# Review of minibinder variants against an AraC effector-binding domain-containing protein

The target is an AraC effector-binding domain-containing protein from Bacilli.

Target sequence: MLLKDVEKVHKQKMKFIGFSTKASLNEDIQFNIVKNLREQILTQLPLIKNRLNDSIFLIQVYEEEEWTPDTPYTHMVAVEVKDFSVVPNAMITHTIPNGEFLVFKHRGPEENIDSTYIAMNEWLEENNYVAPRLFDIEQWEDLTAMNNHDHIIKIYIPL

Starting binder sequence: MAERVRRIMDLVRSGDFSEEELREAFMYIYARFARFGQGLPTADKVIAWIERVSGYTFSEAQREMQRRWLR

A model of the two together, with the target as the first chain:
Amino acid sequence: MLLKDVEKVHKQKMKFIGFSTKASLNEDIQFNIVKNLREQILTQLPLIKNRLNDSIFLIQVYEEEEWTPDTPYTHMVAVEVKDFSVVPNAMITHTIPNGEFLVFKHRGPEENIDSTYIAMNEWLEENNYVAPRLFDIEQWEDLTAMNNHDHIIKIYIPL
Amino acid sequence: MAERVRRIMDLVRSGDFSEEELREAFMYIYARFARFGQGLPTADKVIAWIERVSGYTFSEAQREMQRRWLR
């Protein structure tokens, strides 16, 4: 897999509301943790009146220094909002401070995204971005296209 | 997918595996580590995890074989 058009971008503070679950990679694969979170936010979208865009985001937060496929980490499926003035009862908030990000693009169906993460981590190591990251973000611009070979998922890596 | 990891650990625990079987098992587990946000694992990290979960202790020759697959 070839990584193309890696960009460095500045992002202002981002505010998210959504649903989260702490689960391992193996649990997500077995129980569709992320897909279930996606269904949850989709049913609640009419309650969210201050969205900044039509994207849905996956935020993955890494709390442990040593990671295995059975190590739990936080999966949050969320939408970006202007403020926290209205937060539906069952949702939680998450704020990412302003900062610099590398943006990688996954091209193809979402089930193939593991290959993109492997290529991305190889690229980061080759370019001396070797510090463990505390989180990353996937941006899903069109959920109806997630299985298409032309589909793009943007992956944001904090610097 | 949890089932495949379980089958891999049962195979390794048995100690009755070919080089090809070990390579396939090792590379599958490696890919699970390498996908993740903590960067690429060393071979030794993957080997240690397989030993811990399977309960099998690799010989030094088997450990070196696994290291070579990542070089």

All structures and binding outcomes here are computed predictions, and none comes from an assay.

## 1. R32→L

In binder helix 2, R32 hydrogen-bonds to target N26 and rests against P69. R32→L is predicted to give a tighter binder than the starting design, so this mutant becomes the template, the best design so far and the basis for further mutations.

L32 gives up the hydrogen bond, keeps target P69 and adds L25. Binder Y30 and L40 gain contact with target I118, while binder F36 loses its backbone hydrogen bond to target N121. Leucine probably suits the nonpolar L25 and P69 surface better than a charged side chain does.

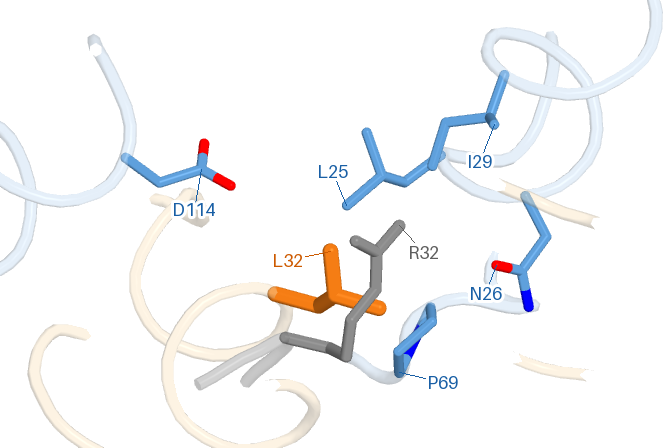
R32→L near target L25, N26 and P69, with the old side chain gray, the new one orange and target residues blue. In every panel, a dashed line is a polar contact in that particular model; some don't hold up in repeat predictions, and the text doesn't count them.

## 2. M1→H

M1, at the binder's N-terminus, lies against target I29. Predicted affinity for the M1→H mutant goes down, and the template keeps methionine.

H1 still touches I29, and binder R52 gains a salt bridge to target D70. However, binder R35, Q38 and L40 lose their packing against target L25, W67 and I118, respectively. These distant losses may outweigh the added charge pair.

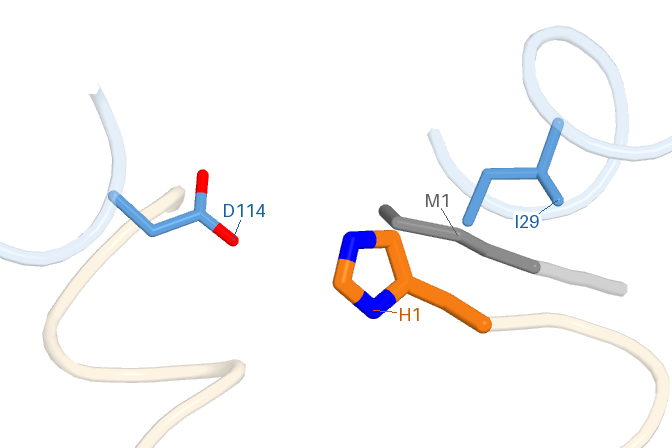
M1→H with target I29 and D114.

## 3. R35→H

R35, in binder helix 2, forms a salt bridge with target D114 and lies along L25 and Y117. Carrying R35→H, the binder is expected to interact with the target far more weakly than the template does, so arginine stays.

The mutant cannot be placed reliably on the target. Histidine is shorter and mostly uncharged, so it probably cannot replace arginine's pairing with D114.

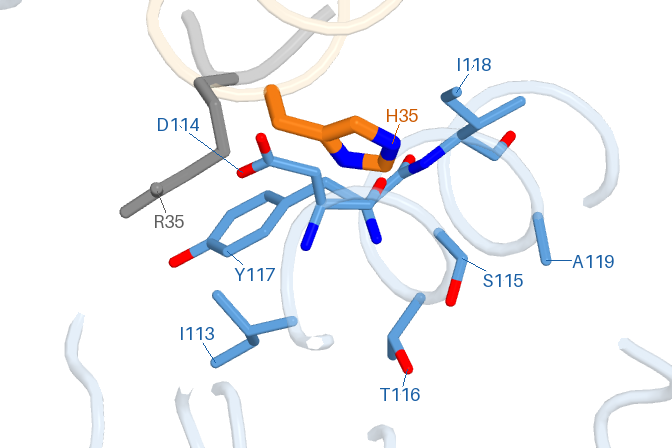
R35→H, laid onto the template's pose, near target D114, Y117 and I118.

## 4. M1→R

M1→R puts a positive side chain where the binder's terminal methionine meets target I29. The mutant is predicted to associate less readily than the template and is set aside.

R1 retains the I29 contact, but binder L40 loses target I118, as it does with H1. Both results suggest that nonpolar methionine is a better neighbor for I29 than a polar or charged residue.

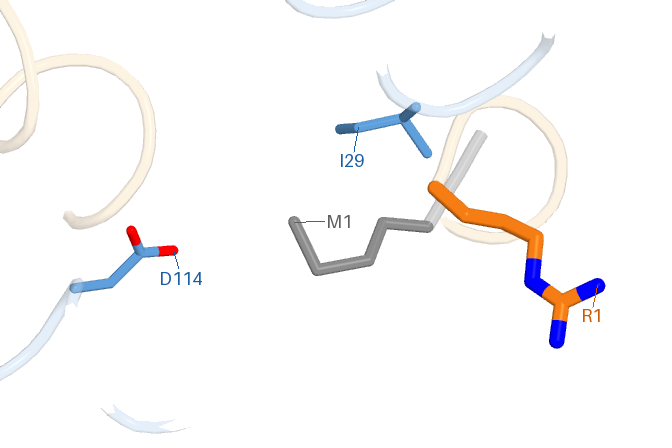
M1→R with target I29 and D114.

## 5. R35→K

R35→K keeps the positive charge of the binder residue that pairs with target D114 and contacts L25 and Y117. In the prediction, this mutation makes the binder far looser than the template, and it is not kept.

No dependable bound arrangement emerges. Charge alone appears insufficient: the site probably needs arginine's reach and its flat guanidinium group, which can donate hydrogen bonds across a broad edge.

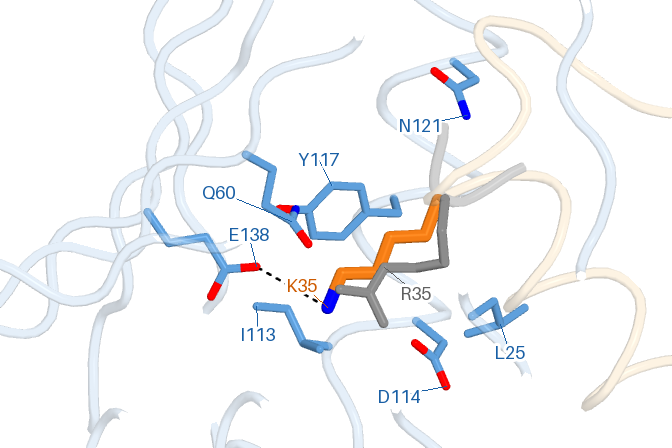
R35→K among target L25, D114, Y117 and E138.

## 6. Q38→F

Q38, in the loop after binder helix 2, leans on target W67 and hydrogen-bonds to the backbone of E65. Computed affinity for the Q38→F mutant falls sharply, leaving the template unchanged.

The mutant's position on the target is uncertain. Phenylalanine could in principle stack with tryptophan, but its ring cannot supply the hydrogen bond and may be too bulky here.

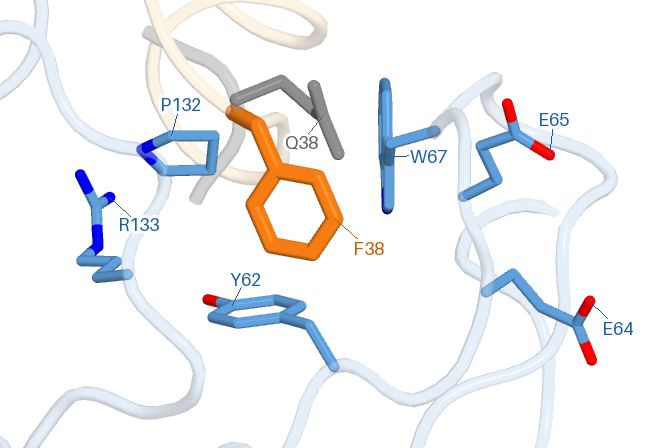
Q38→F near target Y62, E65 and W67.

## 7. A2→P

A2, in the binder's N-terminal loop, touches target Q30. With A2→P, the modelled interaction is weaker than the template's, so alanine is retained.

P2 contacts target N26 and I29 instead. Binder Q38 gains packing with target Y62 and a hydrogen bond to the R133 backbone, but binder Y30, L32 and R35 lose target I118, P69 and L25, respectively. Rigid proline may shift how the binder sits, at the expense of helix 2.

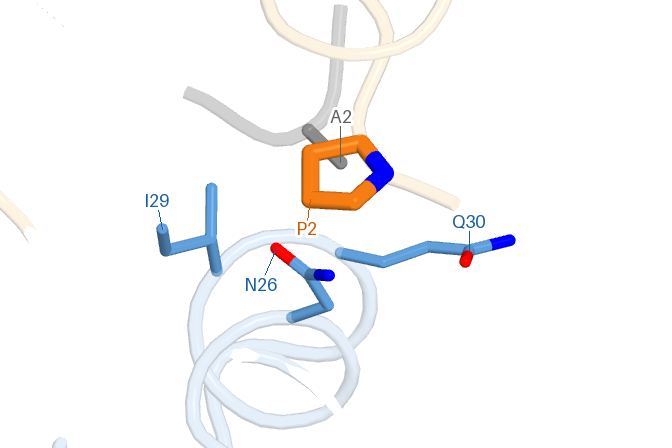
A2→P beside target N26, I29 and Q30.

## 8. A34→G

A34, in binder helix 2, sits against target I118 and hydrogen-bonds through its backbone to N121. The A34→G mutant is expected to associate much less readily than the template and is dropped.

Its contacts cannot be assigned with confidence. Glycine removes the methyl group and tends to destabilize helices, so it may cost both the I118 packing and the positioning of neighboring binder R35.

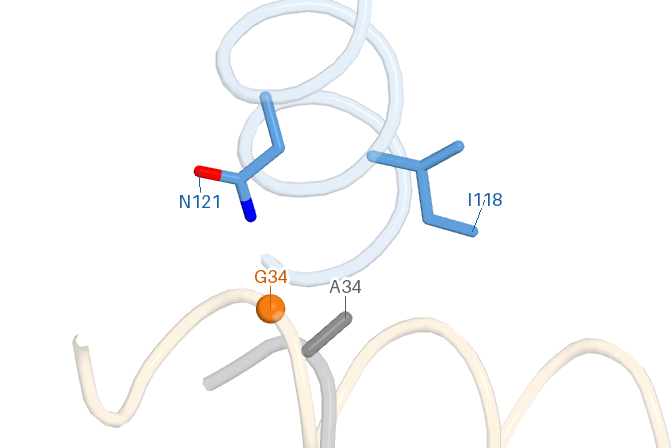
A34→G beside target I118 and N121.

## 9. L40→F

Binder loop residue L40 lies along a target helix, touching I118, N121, E122 and E125. L40→F is predicted to loosen binding greatly relative to the template, which keeps leucine.

The mutant has no well-defined placement. Both side chains are hydrophobic, so shape is the likelier problem: a larger, rigid ring may not fit where branched leucine does.

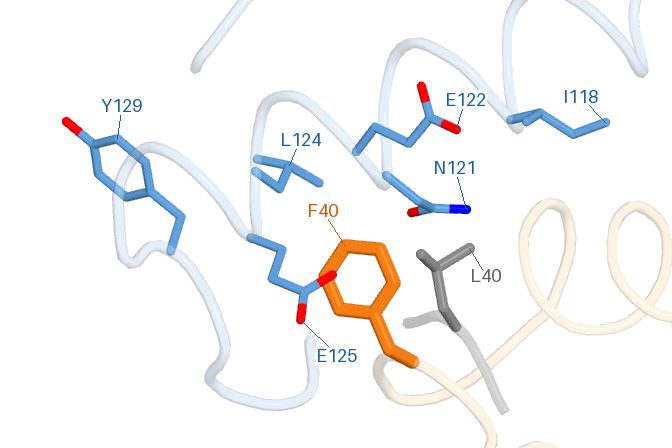
L40→F with target I118, N121, E122 and E125.

## 10. G37→Y

G37, in the binder loop, shares a backbone-to-backbone hydrogen bond with target R133. Predicted affinity for the G37→Y mutant drops steeply, and glycine stays.

The modelling yields no trustworthy complex. Tyrosine probably crowds a spot where the backbones approach closely, or restricts a loop conformation that glycine adopts easily.

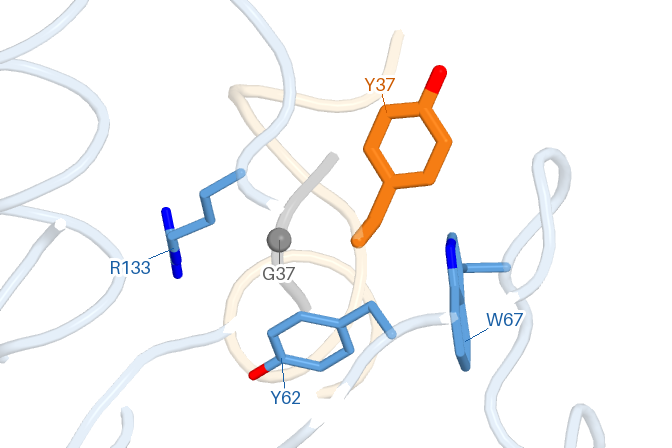
G37→Y, laid onto the template's pose, near target Y62, W67 and R133.

## 11. W49→Y

W49, in binder helix 3, covers target loop residues T68 and P69. Carrying W49→Y, the binder forms a stronger predicted interaction than the template does. The mutation joins R32→L in the new template.

Y49 preserves that packing, extends it to target D70, and hydrogen-bonds to N26 and D70. The gain plausibly comes from keeping an aromatic face against the loop while adding a hydroxyl that can both donate and accept hydrogen bonds.

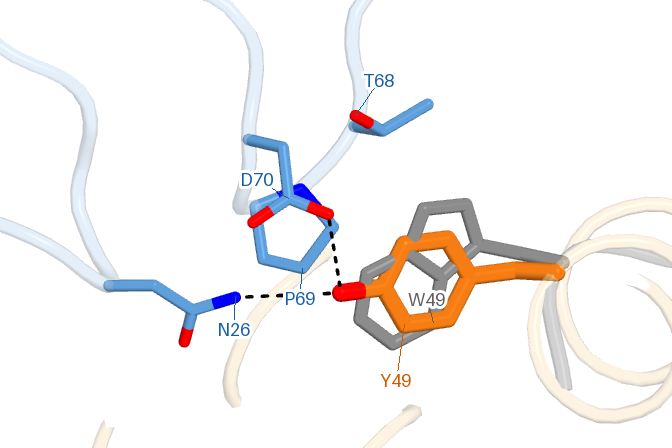
W49→Y with target N26, T68, P69 and D70.

## 12. R35→E

In this template, binder R35 forms salt bridges with target D114 and E138 and contacts L25 and Y117. The R35→E mutant is computed to associate far less readily and is not carried forward.

No reliable binding geometry is found, and glutamate would presumably be repelled by these acidic residues. Together with the histidine and lysine results, this points to a specific need for arginine.

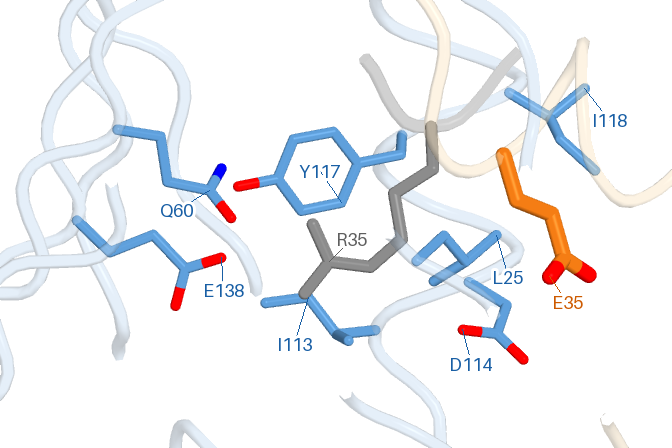
R35→E among target L25, D114, Y117 and E138.

## 13. L32→H

L32, in binder helix 2, nestles against target L25 and P69. L32→H is expected to make the binder looser than the template, so leucine remains.

H32 touches the same residues. Binder F36 regains its backbone hydrogen bond to target N121 and binder Y30 loses target I118, partly restoring the pattern seen with R32. Like arginine, histidine is probably too polar for this patch.

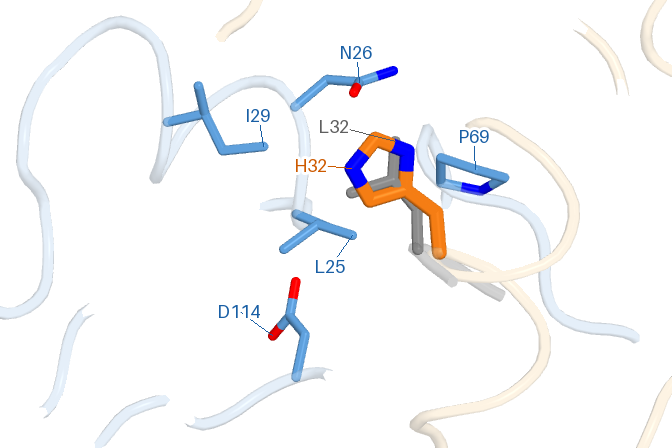
L32→H near target L25, N26 and P69.

## 14. K45→F

K45, in binder helix 3, only grazes target E66 and W67. Modelled affinity for the K45→F mutant goes down by a wide margin, and the template keeps lysine.

F45 settles on target P69. Binder L32 loses P69, binder F33 loses target T68, and binder M1 loses its backbone hydrogen bond to target Q30. New contacts link binder V5 to target I29 and binder A31 to target D114 and I118. The ring may displace existing packing, and removing a positive charge near E66 may add to the cost.

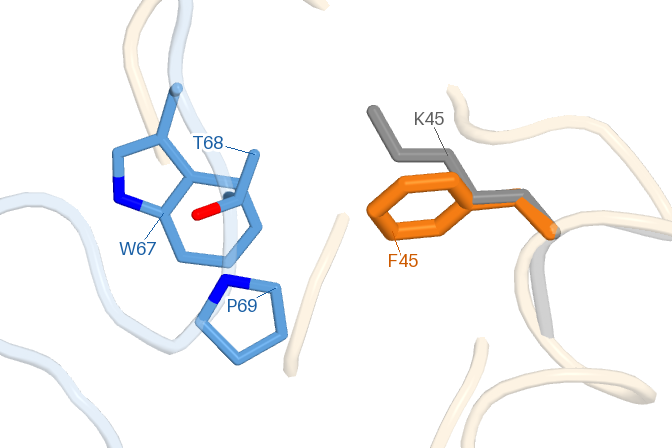
K45→F, with the template binder laid onto the mutant's pose, near target W67, T68 and P69.

## 15. G37→A

G37→A adds just a methyl group to the binder loop residue whose backbone bonds to that of target R133. The resulting interaction is predicted to be much weaker than the template's, and the mutation is discarded.

A37 lacks that hydrogen bond and merely brushes target P132. Binder Y30 and A34 lose target I118, and binder M1 loses its backbone bond to target Q30. Since alanine and tyrosine both fare badly, the loop probably depends on glycine's backbone freedom or has no room for a side chain here.

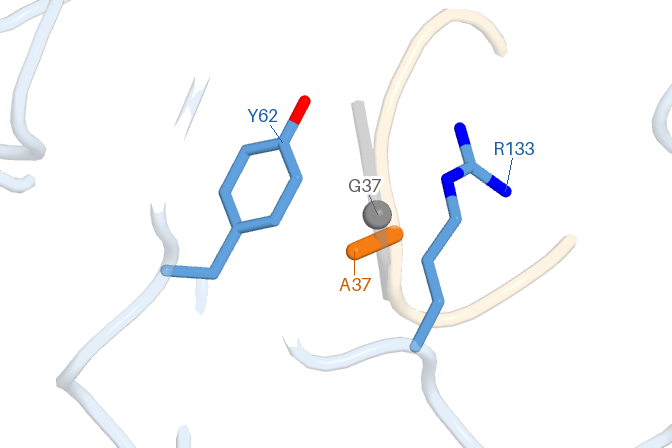
G37→A beside target Y62 and R133.

## 16. F36→G

F36, just after binder helix 2, sets its ring against target L25, Y62, W67 and Y73. The F36→G mutant is predicted to associate far more readily than the template and replaces it.

G36 gives up the ring's packing and makes a backbone hydrogen bond to target R133. Glycine may relieve crowding or strain, letting the loop settle against the target. The contacts alone do not explain so large a gain.

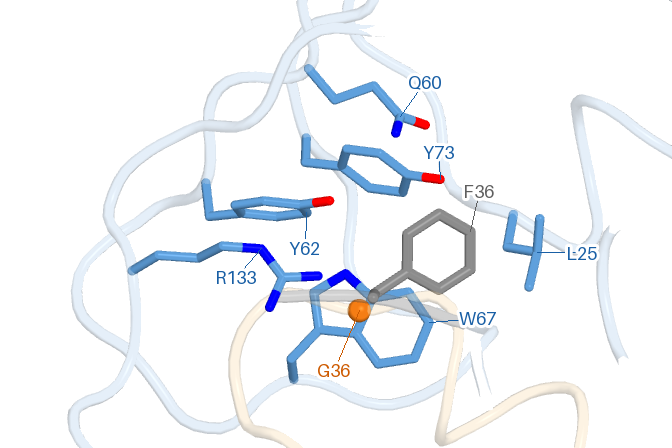
F36→G among target L25, Y62, W67, Y73 and R133.

## 17. D44→E

D44, in binder helix 3, makes no lasting contact with the target. D44→E leaves predicted binding about the same as the template's, and aspartate is kept.

E44 also finds no consistent partner. A slightly longer side chain with the same charge probably matters little outside the interface.

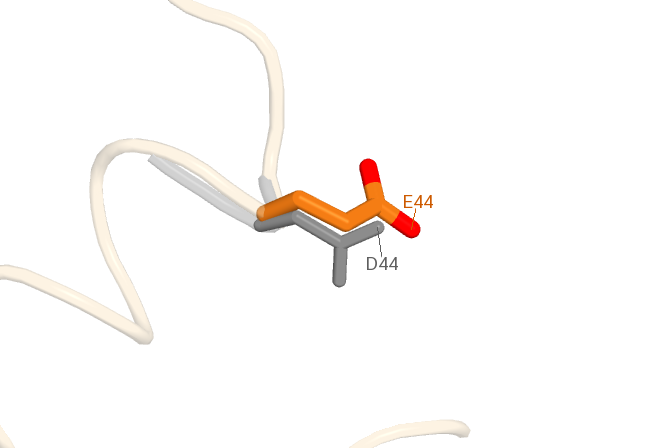
D44→E, with no target residue close enough to be drawn.

## The resulting design

The best design of the series carries R32→L, F36→G and W49→Y. It is predicted to bind far better than the starting design, with a confidently modelled interface.

Final binder sequence: MAERVRRIMDLVRSGDFSEEELREAFMYIYALFARGGQGLPTADKVIAYIERVSGYTFSEAQREMQRRWLR

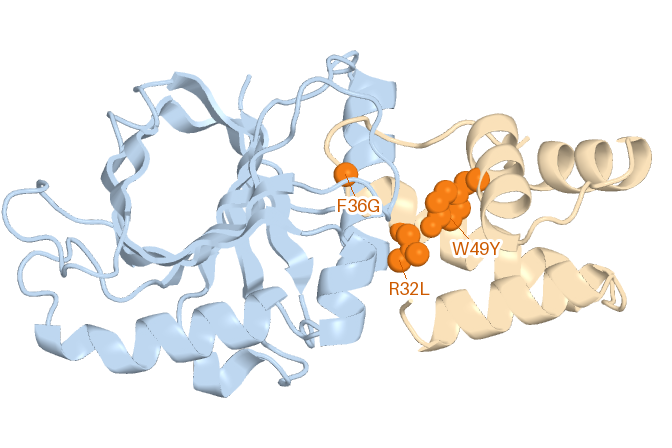
The whole final complex, with the target pale blue, the binder pale orange and side chains that differ from the start as orange spheres.

## What this target wants from a binder

The predictions favor an interface centered on the end of binder helix 2 and the following loop. Position 35 needs arginine, facing target D114 and Y117. Glycines at 36 and 37 offer their backbones to target R133. Binder Q38 supplies hydrogen bonding to the target backbone at E65 and W67, while binder A34 and L40 provide aliphatic packing around target I118, which binder Y30 also touches.

Around target P69, the predictions favor nonpolar leucine at binder position 32, beside F33, and tyrosine at 49, where it also bonds to target N26 and D70. Binder M1, A2 and K45 are each preferred to the replacements tried, whereas position 44 accepts either acidic residue.

The largest predicted penalties come from replacing binder R35, even with lysine, adding a side chain at 37, removing the methyl at 34, or placing phenylalanine at 38, 40 or 45. Polar or charged residues at 1 and 32 and proline at 2 are also best avoided. Phenylalanine is disfavored even at 36, where it touches an aromatic patch: in this loop, the target appears to reward close backbone fit over aromatic bulk.